# An antibody Fv against a PbsX family regulator

A tryptophan sits on one strand of the target, a PbsX family transcriptional regulator from Bacteroidales, among other aromatic side chains and beside a polar loop. The binder is an antibody Fv that reaches both features. All structures and outcomes here are computed rather than measured, and may be mistaken.

Target, possibly a single domain of the protein: MNERINEKIKFSVTRWDETAIEEEREQFPVKKAHVEYELTGNLKGKAYVEYLLDYVNENRNDGHLSTANVLGFLVFEGEYKGEKCSFVASEQGLFDKGQLECPGKIIRGTGYFTDKKGQYSYAFEEEESYILLELN

Starting design: VH: QVQLVQSGAEVKKTGSSVKVSCKASGYNFDDLWIHWVRQAPGQALEWMGHFNNEEDETKYNDKFKGRVTLTVDRSMSTAYMELSSLRSEDTAMYYCKTQWDYLSYWGQGTMVTVSS VL: DIVMTQSPDSLAVSLGERATINCKSSQSLNHIFPGGNVLTWYQQKPGQPPKLLIYWIDKRASGVPDRFSGSGSGTDFTLTISSLQAEDVAVYYCQNQYLGRITFGQGTKVEIK

Folding the sequences together gives this model.
Amino acid sequence: MNERINEKIKFSVTRWDETAIEEEREQFPVKKAHVEYELTGNLKGKAYVEYLLDYVNENRNDGHLSTANVLGFLVFEGEYKGEKCSFVASEQGLFDKGQLECPGKIIRGTGYFTDKKGQYSYAFEEEESYILLELN
Amino acid sequence: QVQLVQSGAEVKKTGSSVKVSCKASGYNFDDLWIHWVRQAPGQALEWMGHFNNEEDETKYNDKFKGRVTLTVDRSMSTAYMELSSLRSEDTAMYYCKTQWDYLSYWGQGTMVTVSS
Amino acid sequence: DIVMTQSPDSLAVSLGERATINCKSSQSLNHIFPGGNVLTWYQQKPGQPPKLLIYWIDKRASGVPDRFSGSGSGTDFTLTISSLQAEDVAVYYCQNQYLGRITFGQGTKVEIK
Repeated sequence: MNERINEKIKFSVTRWDETAIEEEREQFPVKKAHVEYELTGNLKGKAYVEYLLDYVNENRNDGHLSTANVLGFLVFEGEYKGEKCSFVASEQGLFDKGQLECPGKIIRGTGYFTDKKGQYSYAFEEEESYILLELN
Repeated sequence: QVQLVQSGAEVKKTGSSVKVSCKASGYNFDDLWIHWVRQAPGQALEWMGHFNNEEDETKYNDKFKGRVTLTVDRSMSTAYMELSSLRSEDTAMYYCKTQWDYLSYWGQGTMVTVSS
Repeated sequence: DIVMTQSPDSLAVSLGERATINCKSSQSLNHIFPGGNVLTWYQQKPGQPPKLLIYWIDKRASGVPDRFSGSGSGTDFTLTISSLQAEDVAVYYCQNQYLGRITFGQGTKVEIK
């Protein structure tokens, strides 16, 4: 199939653990985060993400009002339309006051994703979080 | 290790105003947001608003907007909550609180009793 | 605005038995990420300010006994006391903080049966 396939995949954050990479320093407080998502829909399963977070503005009073440059790798394990699969993607973007603009590119995978090219973005609508997946 | 120490109990008449103070220590006051929460006897906790020291801005719970004024004195590392046009329903324990790195720090509370 | 609703309003539990308190948000807290879900549990005894028990859904504050645990995601969150002790008689509150605003549940009174 040569046509672009678009999927809107609902997800929820099931784990978010941030730790300092080094002891606190005054400049450039980079942190890392181990993050887990649960995906439901045509792409169903778990995603494991390791983020590096370069806090441009860290709001210790309310973390949702922080601004950070984001870099990471996402590993998905589960099924696409019932077929067992997995993939690794890279992500680079910006978190800013509750909004994540962090496009991902699928690098390699298994099953359906063995030879698939693809990319995705995050969308946050009303009460829900989505991955907008584009497959080529 | 934020510590919050509030002013003493107050007894006020309806129609007057009260101003409660909250002195902060253990952190740089200019980086702290000071939230105010009240609790009428036997009732739930109710958020009133906060003062954002980083931006010199306030946010209020709409229920109290117009009667509550939140201010700070940076030289004294002290936040203030003033509630005007007091009614008997404003009888409550008033708390200041912060939240820093997801941890919550509370003042000891200030009892305000409003009588006619 | 996010509304936090607790259930039950009151709960009577025998000493040594399990107490379960639920907190439901009016909208999913998952899309409040990143930076994590800021879902907090407090214990309040008469005449005292609230005491932090659980932060970030399931992380125990310093000095909180292991019998207290938190769980949940999305709109549904739970505080569990695995083996109720006499000193656990109190009112328990859930709290959410989002974009500078704080919302409390209405509280759950826990008593000895």

Binder residues are marked HC (heavy chain) or LC (light chain) and numbered sequentially along each chain, without an antibody numbering scheme. Unmarked residues belong to the target. Initially, CDR-L1 lies against the tryptophan, Trp16, while CDR-H1, CDR-H3 and CDR-L3 meet the loop from Asn59 to Leu65. Each round alters the incumbent, the best design so far, and is judged against it.

## CDR-L1 and the aromatic strands

Round 1 changes LC Ile32 to Trp and LC Pro34 to His. The isoleucine rests on His64, and the proline on Trp16 and Phe95. The predicted outcome for binding is a gain, and this variant becomes the incumbent.

LC Trp32 packs among Trp16, Tyr37, Tyr51, Val70, Phe95, Leu100 and Phe124, and hydrogen-bonds to Tyr37. LC His34 keeps the contact with Trp16. Burying a large indole in this hydrophobic pocket is the likely benefit, although the two changes are not tested separately.

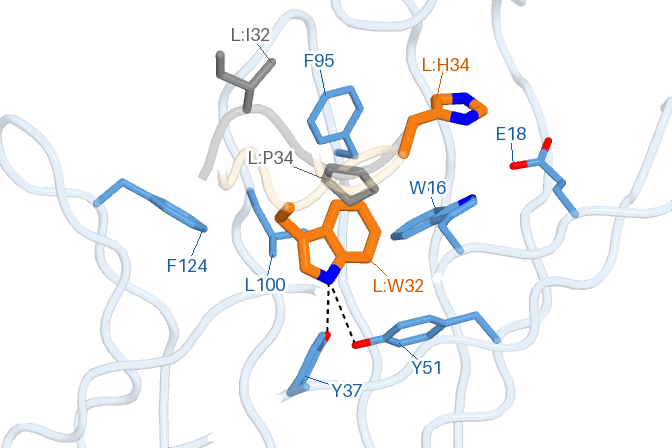
LC Ile32 to Trp and LC Pro34 to His near Trp16, Tyr37 and Phe95, with the old binder laid onto the new pose, old side chains gray, new ones orange and target residues blue. Dashes in these pictures mark polar contacts in a single prediction; only those that persist from model to model count as bonds in the text.

## CDR-L3 and the polar loop

Round 2 changes LC Tyr98 to His and LC Leu99 to Lys. Both original residues pack against His64, and the leucine also touches Leu65 and makes a backbone hydrogen bond to Asp62. The modelled interaction keeps about the same strength, so the incumbent stays.

LC His98 finds no steady partner, and LC Lys99 only grazes Asp62. Contacts gained elsewhere, including a hydrogen bond from LC His34 to Glu18, may offset these losses.

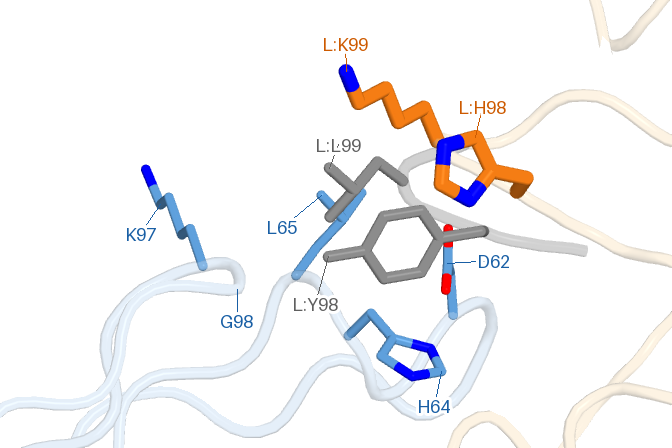
LC Tyr98 to His and LC Leu99 to Lys beside Asp62, His64 and Leu65.

Round 3 changes LC Lys59 to Ile and LC Gly100 to Arg. The lysine, in CDR-L2, forms a salt bridge with Asp17, and the glycine's backbone bonds to Asp62. The expected effect on binding is a large reduction, and the pair is dropped.

LC Ile59 loses hold of the target, while LC Arg100 keeps the backbone bond and adds packing on Leu65. The missing salt bridge could be responsible, as could strain from replacing glycine, which allows backbone angles that other residues resist.

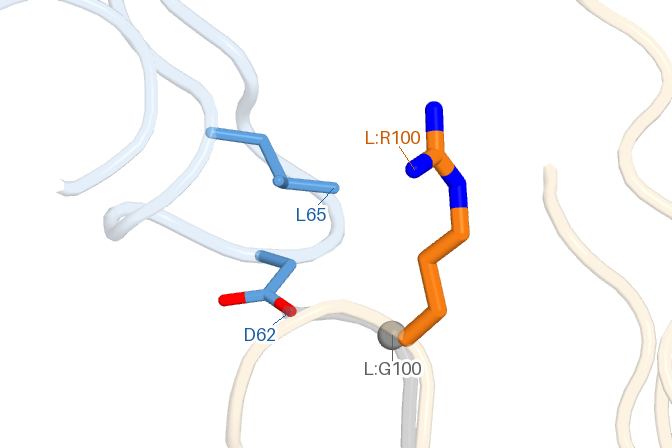
LC Gly100 to Arg beside Asp62 and Leu65.

Round 4 changes HC Leu32 to Lys and LC Leu99 to Arg. The first leucine, in CDR-H1, brushes Asn61; the second contacts Asp62, His64 and Leu65. The computed outcome is a wash, and neither change is kept.

HC Lys32 stays at the margin. LC Arg99 gives up His64 but retains the other contacts and hydrogen-bonds to the backbone of Lys97. A long, flexible side chain seems acceptable here, perhaps because its charged tip can escape toward solvent.

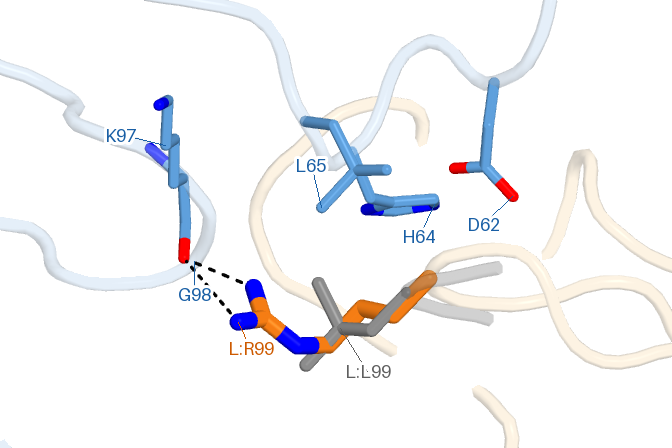
LC Leu99 to Arg among Asp62, His64, Leu65 and Lys97.

## The rings of CDR-L1 and their CDR-H3 neighbors

Round 5 changes LC Trp32 to Phe and LC His34 to Phe. The tryptophan fills the aromatic pocket, and the histidine leans on Trp16. The interaction is predicted to lose strength, so the incumbent stands.

LC Phe32 makes no stable contact in this model, and LC Phe34 packs on Phe95. Phenylalanine is smaller than tryptophan and cannot hydrogen-bond to Tyr37, so it may anchor the loop less well.

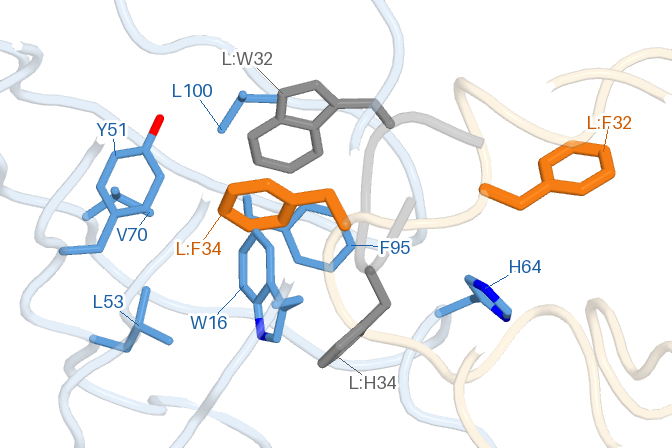
LC Trp32 to Phe and LC His34 to Phe near Trp16, Tyr51 and Phe95, with the old binder laid onto the new pose.

Round 6 changes HC Asp101 to Asn and LC Phe33 to Val. The aspartate meets Arg60 through a salt bridge, packing and a backbone hydrogen bond. The phenylalanine touches Trp16, Tyr55, Gly63, His64 and Phe95, and its backbone bonds to His64. The modelled effect is a steep reduction in binding, and both changes are discarded.

HC Asn101 trades the salt bridge for a hydrogen bond. LC Val33 retains only packing on His64 and Phe95. Valine appears too short to span strands and loop, though this round cannot separate that cost from the lost charge.

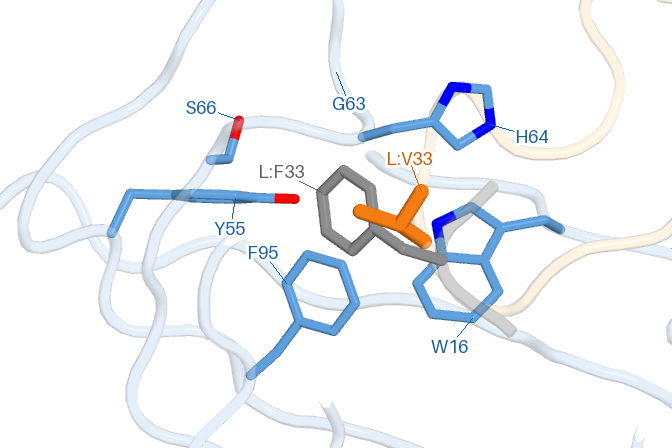
LC Phe33 to Val among Trp16, Tyr55, His64 and Phe95.

Round 7 changes HC Gln99 to Leu and LC Trp32 to Phe. The glutamine skims Arg60 and Asn61, while the tryptophan occupies the pocket. The predicted outcome is a large loss, leaving the incumbent in place.

HC Leu99 packs on Asn61. This time LC Phe32 sits in the pocket, but without Val70, Phe124 or the bond to Tyr37. Both variants carrying it fare worse, which suggests that the indole's size and polar nitrogen matter.

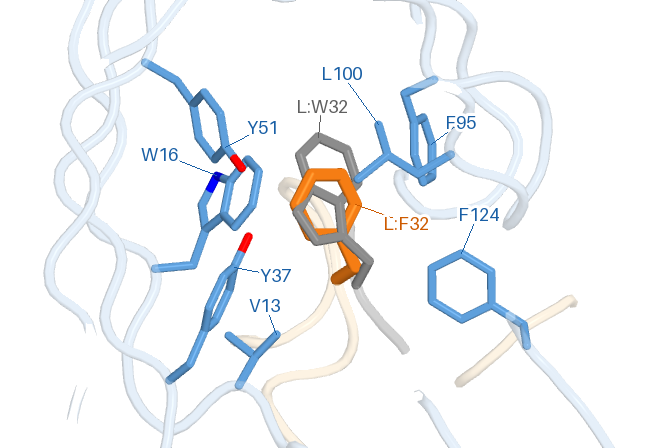
LC Trp32 to Phe among Trp16, Tyr37, Tyr51 and Phe124.

## The rim of the interface

Round 8 changes LC Lys59 to Arg and LC Leu99 to Thr. The lysine pairs with Asp17, and the leucine covers His64 and Leu65. The computed interaction weakens, and the variant is set aside.

LC Arg59 preserves the salt bridge. LC Thr99 keeps Asp62 and Leu65 but loses His64. Arginine lost that contact too without a net penalty, so threonine's branching next to the backbone is a more plausible cause.

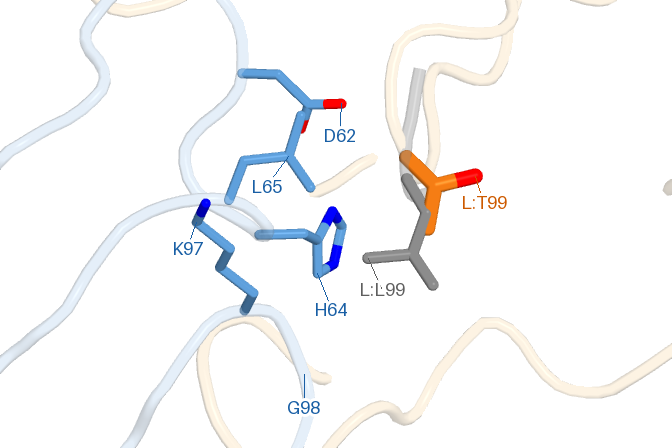
LC Leu99 to Thr beside Asp62, His64 and Leu65.

Round 9 changes HC Glu54 to Gln and HC Gln99 to Ile. The glutamate, in CDR-H2, lies lightly against Asn59 and Asn61, and the glutamine against Arg60 and Asn61. The expected effect on binding is an improvement, and both changes enter the incumbent.

The new side chains remain just as peripheral, so their own contacts do not explain the result. Elsewhere, HC Asp101 no longer sits close to the like-charged Glu58, and LC His34 bonds to Glu18 and Tyr55. Removing a negative charge near an acidic target may also help.

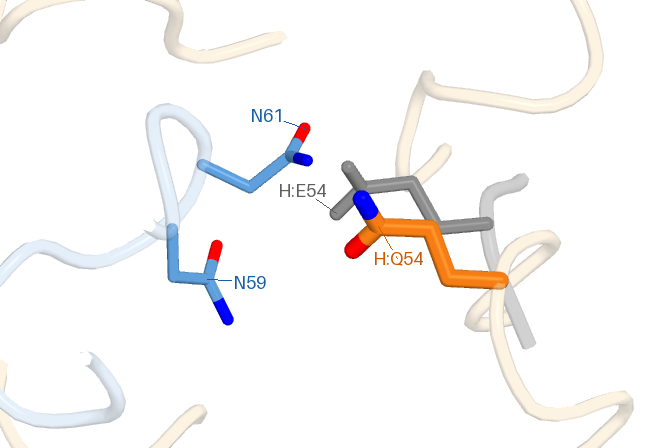
HC Glu54 to Gln beside Asn59 and Asn61.

Round 10 changes LC Gly35 to Pro and LC Asn37 to Gln, both in CDR-L1. The glycine hardly reaches Val13 and Trp16, and the asparagine has no consistent partner. The predicted outcome is a gain, and the pair is carried forward.

LC Pro35 packs on Val13 and Trp16, while LC Gln37 just brushes Gly63 and His64. LC Phe33 regains its backbone bond to His64, though LC His34 loses its recent hydrogen bonds. Proline plausibly adds nonpolar contact and stiffens the loop, but its share is not isolated.

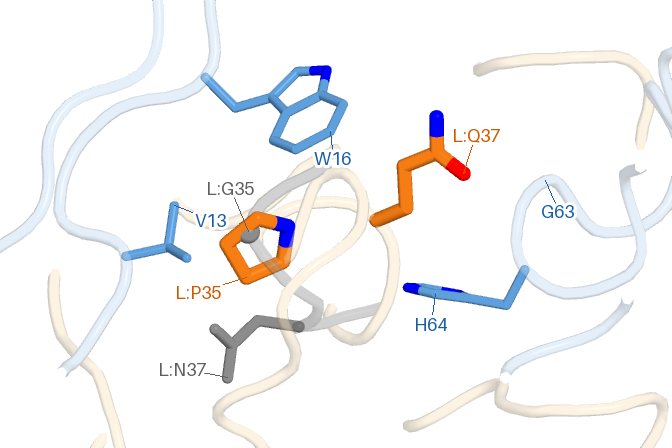
LC Gly35 to Pro and LC Asn37 to Gln near Val13, Trp16, Gly63 and His64.

## Around Asp62 and His64

Round 11 changes LC Val38 to Ile and LC Gly100 to Arg. The valine is in faint contact with His64, and the glycine bonds to Asp62. The modelled interaction loses much of its strength, so neither change survives.

LC Ile38 packs on His64, and LC Arg100 again keeps the backbone bond and touches Leu65. These contacts do not account for the loss. Because it recurs with LC Lys59 intact, suspicion falls on replacing the glycine.

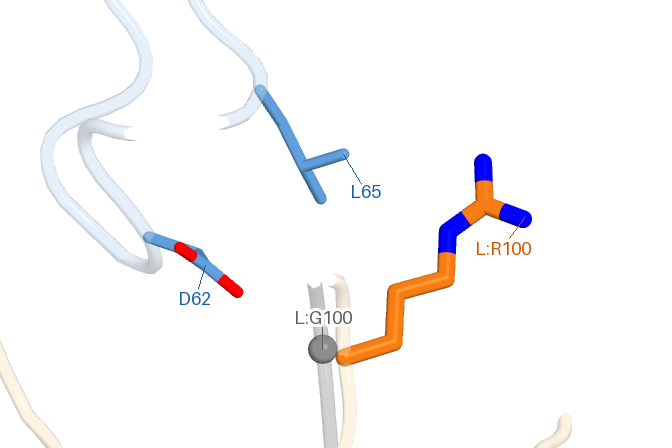
LC Gly100 to Arg next to Asp62 and Leu65.

Round 12 changes LC Tyr98 to Ile and LC Leu99 to Ile. Both originals pack on His64, and the leucine also meets Asp62 and Leu65. The computed effect is a large reduction in binding, and the incumbent remains.

LC Ile98 only skims Asp62 and His64, while LC Ile99 keeps Asp62 and Leu65 but loses His64. Round 2 tolerated losing that packing, so these branched side chains may instead distort CDR-L3, as suspected for threonine.

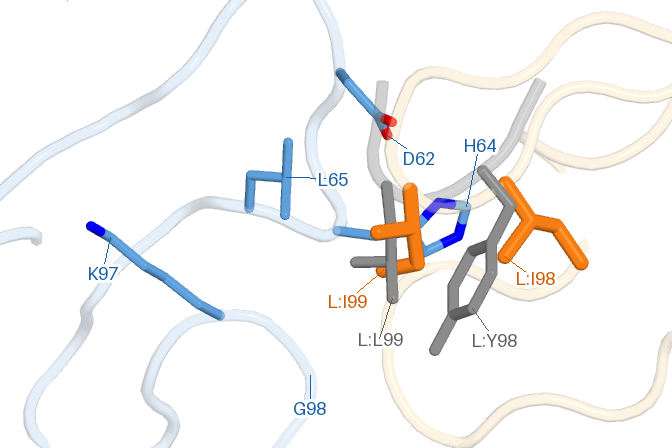
LC Tyr98 to Ile and LC Leu99 to Ile beside Asp62, His64 and Leu65.

## The heavy chain at Arg60

Round 13 changes HC Leu32 to Ile and HC Asp101 to Gly. The leucine grazes Asn61, and the aspartate holds Arg60 by both side chain and backbone. The predicted outcome is a wash, and the incumbent is retained.

HC Ile32 stays peripheral, and HC Gly101 keeps only the backbone bond. The salt bridge seems dispensable, perhaps because water competes for both charges. This points to LC Phe33 to Val as the likelier cause of the loss in round 6.

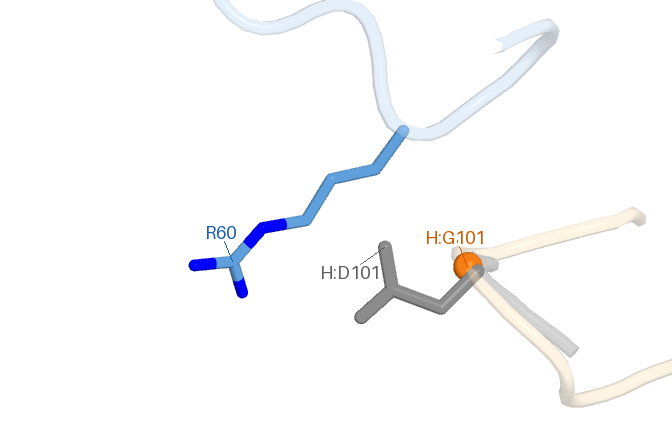
HC Asp101 to Gly beside Arg60.

Round 14 changes HC Ile99 to Met and HC Asp101 to Tyr. The isoleucine lightly touches Arg60 and Asn61, and the aspartate pairs with Arg60. The interaction is expected to hold roughly its strength, so the incumbent is unchanged.

HC Met99 remains marginal. HC Tyr101 packs on Arg60 and keeps the backbone bond, which suggests again that the main chain matters more here than the side chain.

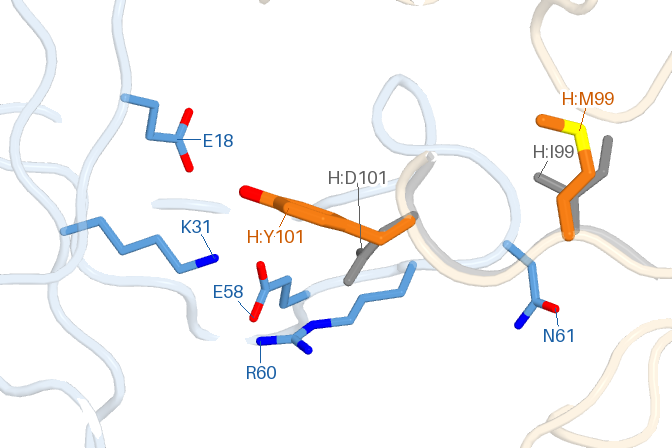
HC Ile99 to Met and HC Asp101 to Tyr near Glu58, Arg60 and Asn61.

## The light chain at Glu127 and Asp62

Round 15 changes LC Ser28 to Tyr and LC Gly100 to Asp. The serine, in CDR-L1, scarcely meets Glu127, and the glycine bonds to Asp62. The predicted effect on binding is a reduction, and the pair is dropped.

LC Tyr28 packs on Glu127, but LC Asp100 loses the backbone bond and only brushes Asp62 and Leu65. Replacing glycine is again the likely cost, possibly compounded by repulsion from Asp62.

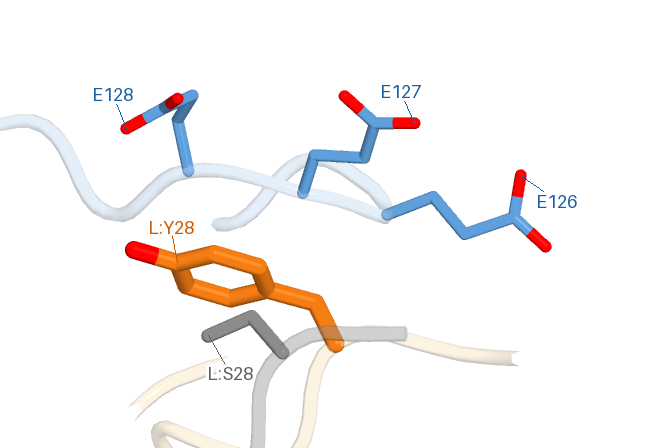
LC Ser28 to Tyr beside Glu126, Glu127 and Glu128.

## What the target wants

The best design comes from round 10 and combines LC Trp32, LC His34, LC Pro35, LC Gln37, HC Gln54 and HC Ile99. It is predicted to bind far better than the start, with a confidently modelled interface.

Final design: VH: QVQLVQSGAEVKKTGSSVKVSCKASGYNFDDLWIHWVRQAPGQALEWMGHFNNQEDETKYNDKFKGRVTLTVDRSMSTAYMELSSLRSEDTAMYYCKTIWDYLSYWGQGTMVTVSS VL: DIVMTQSPDSLAVSLGERATINCKSSQSLNHWFHPGQVLTWYQQKPGQPPKLLIYWIDKRASGVPDRFSGSGSGTDFTLTISSLQAEDVAVYYCQNQYLGRITFGQGTKVEIK

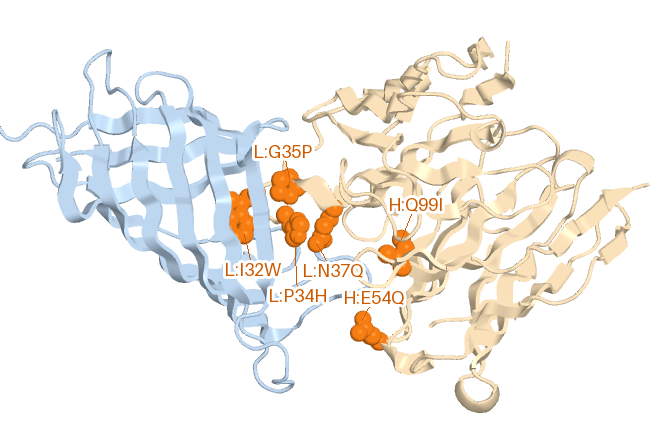
The whole final complex, with the target pale blue, the binder pale orange and side chains that differ from the start as orange spheres.

On the strands around Trp16, the predictions favor rings: LC Trp32 to fill the pocket and bond to Tyr37, LC Phe33 to bridge toward His64, and LC His34 and LC Pro35 to cover Trp16.

Along the polar loop, they favor preserving backbone hydrogen bonds, from HC Asp101 to Arg60, from HC Asp31 and HC Trp33 to Asn61, and from LC Leu99 and LC Gly100 to Asp62. HC Trp33, HC Trp100 and LC Tyr98 supply aromatic packing, although the two tryptophans are never varied. The side chains at HC 32 and HC 101 appear to have considerable freedom.

The predictions disfavor smaller residues at LC 32 or LC 33, side chains branched next to the backbone at LC 98 or LC 99, and replacing LC Gly100 with a charged residue. Each of these cautions is an inference from paired changes.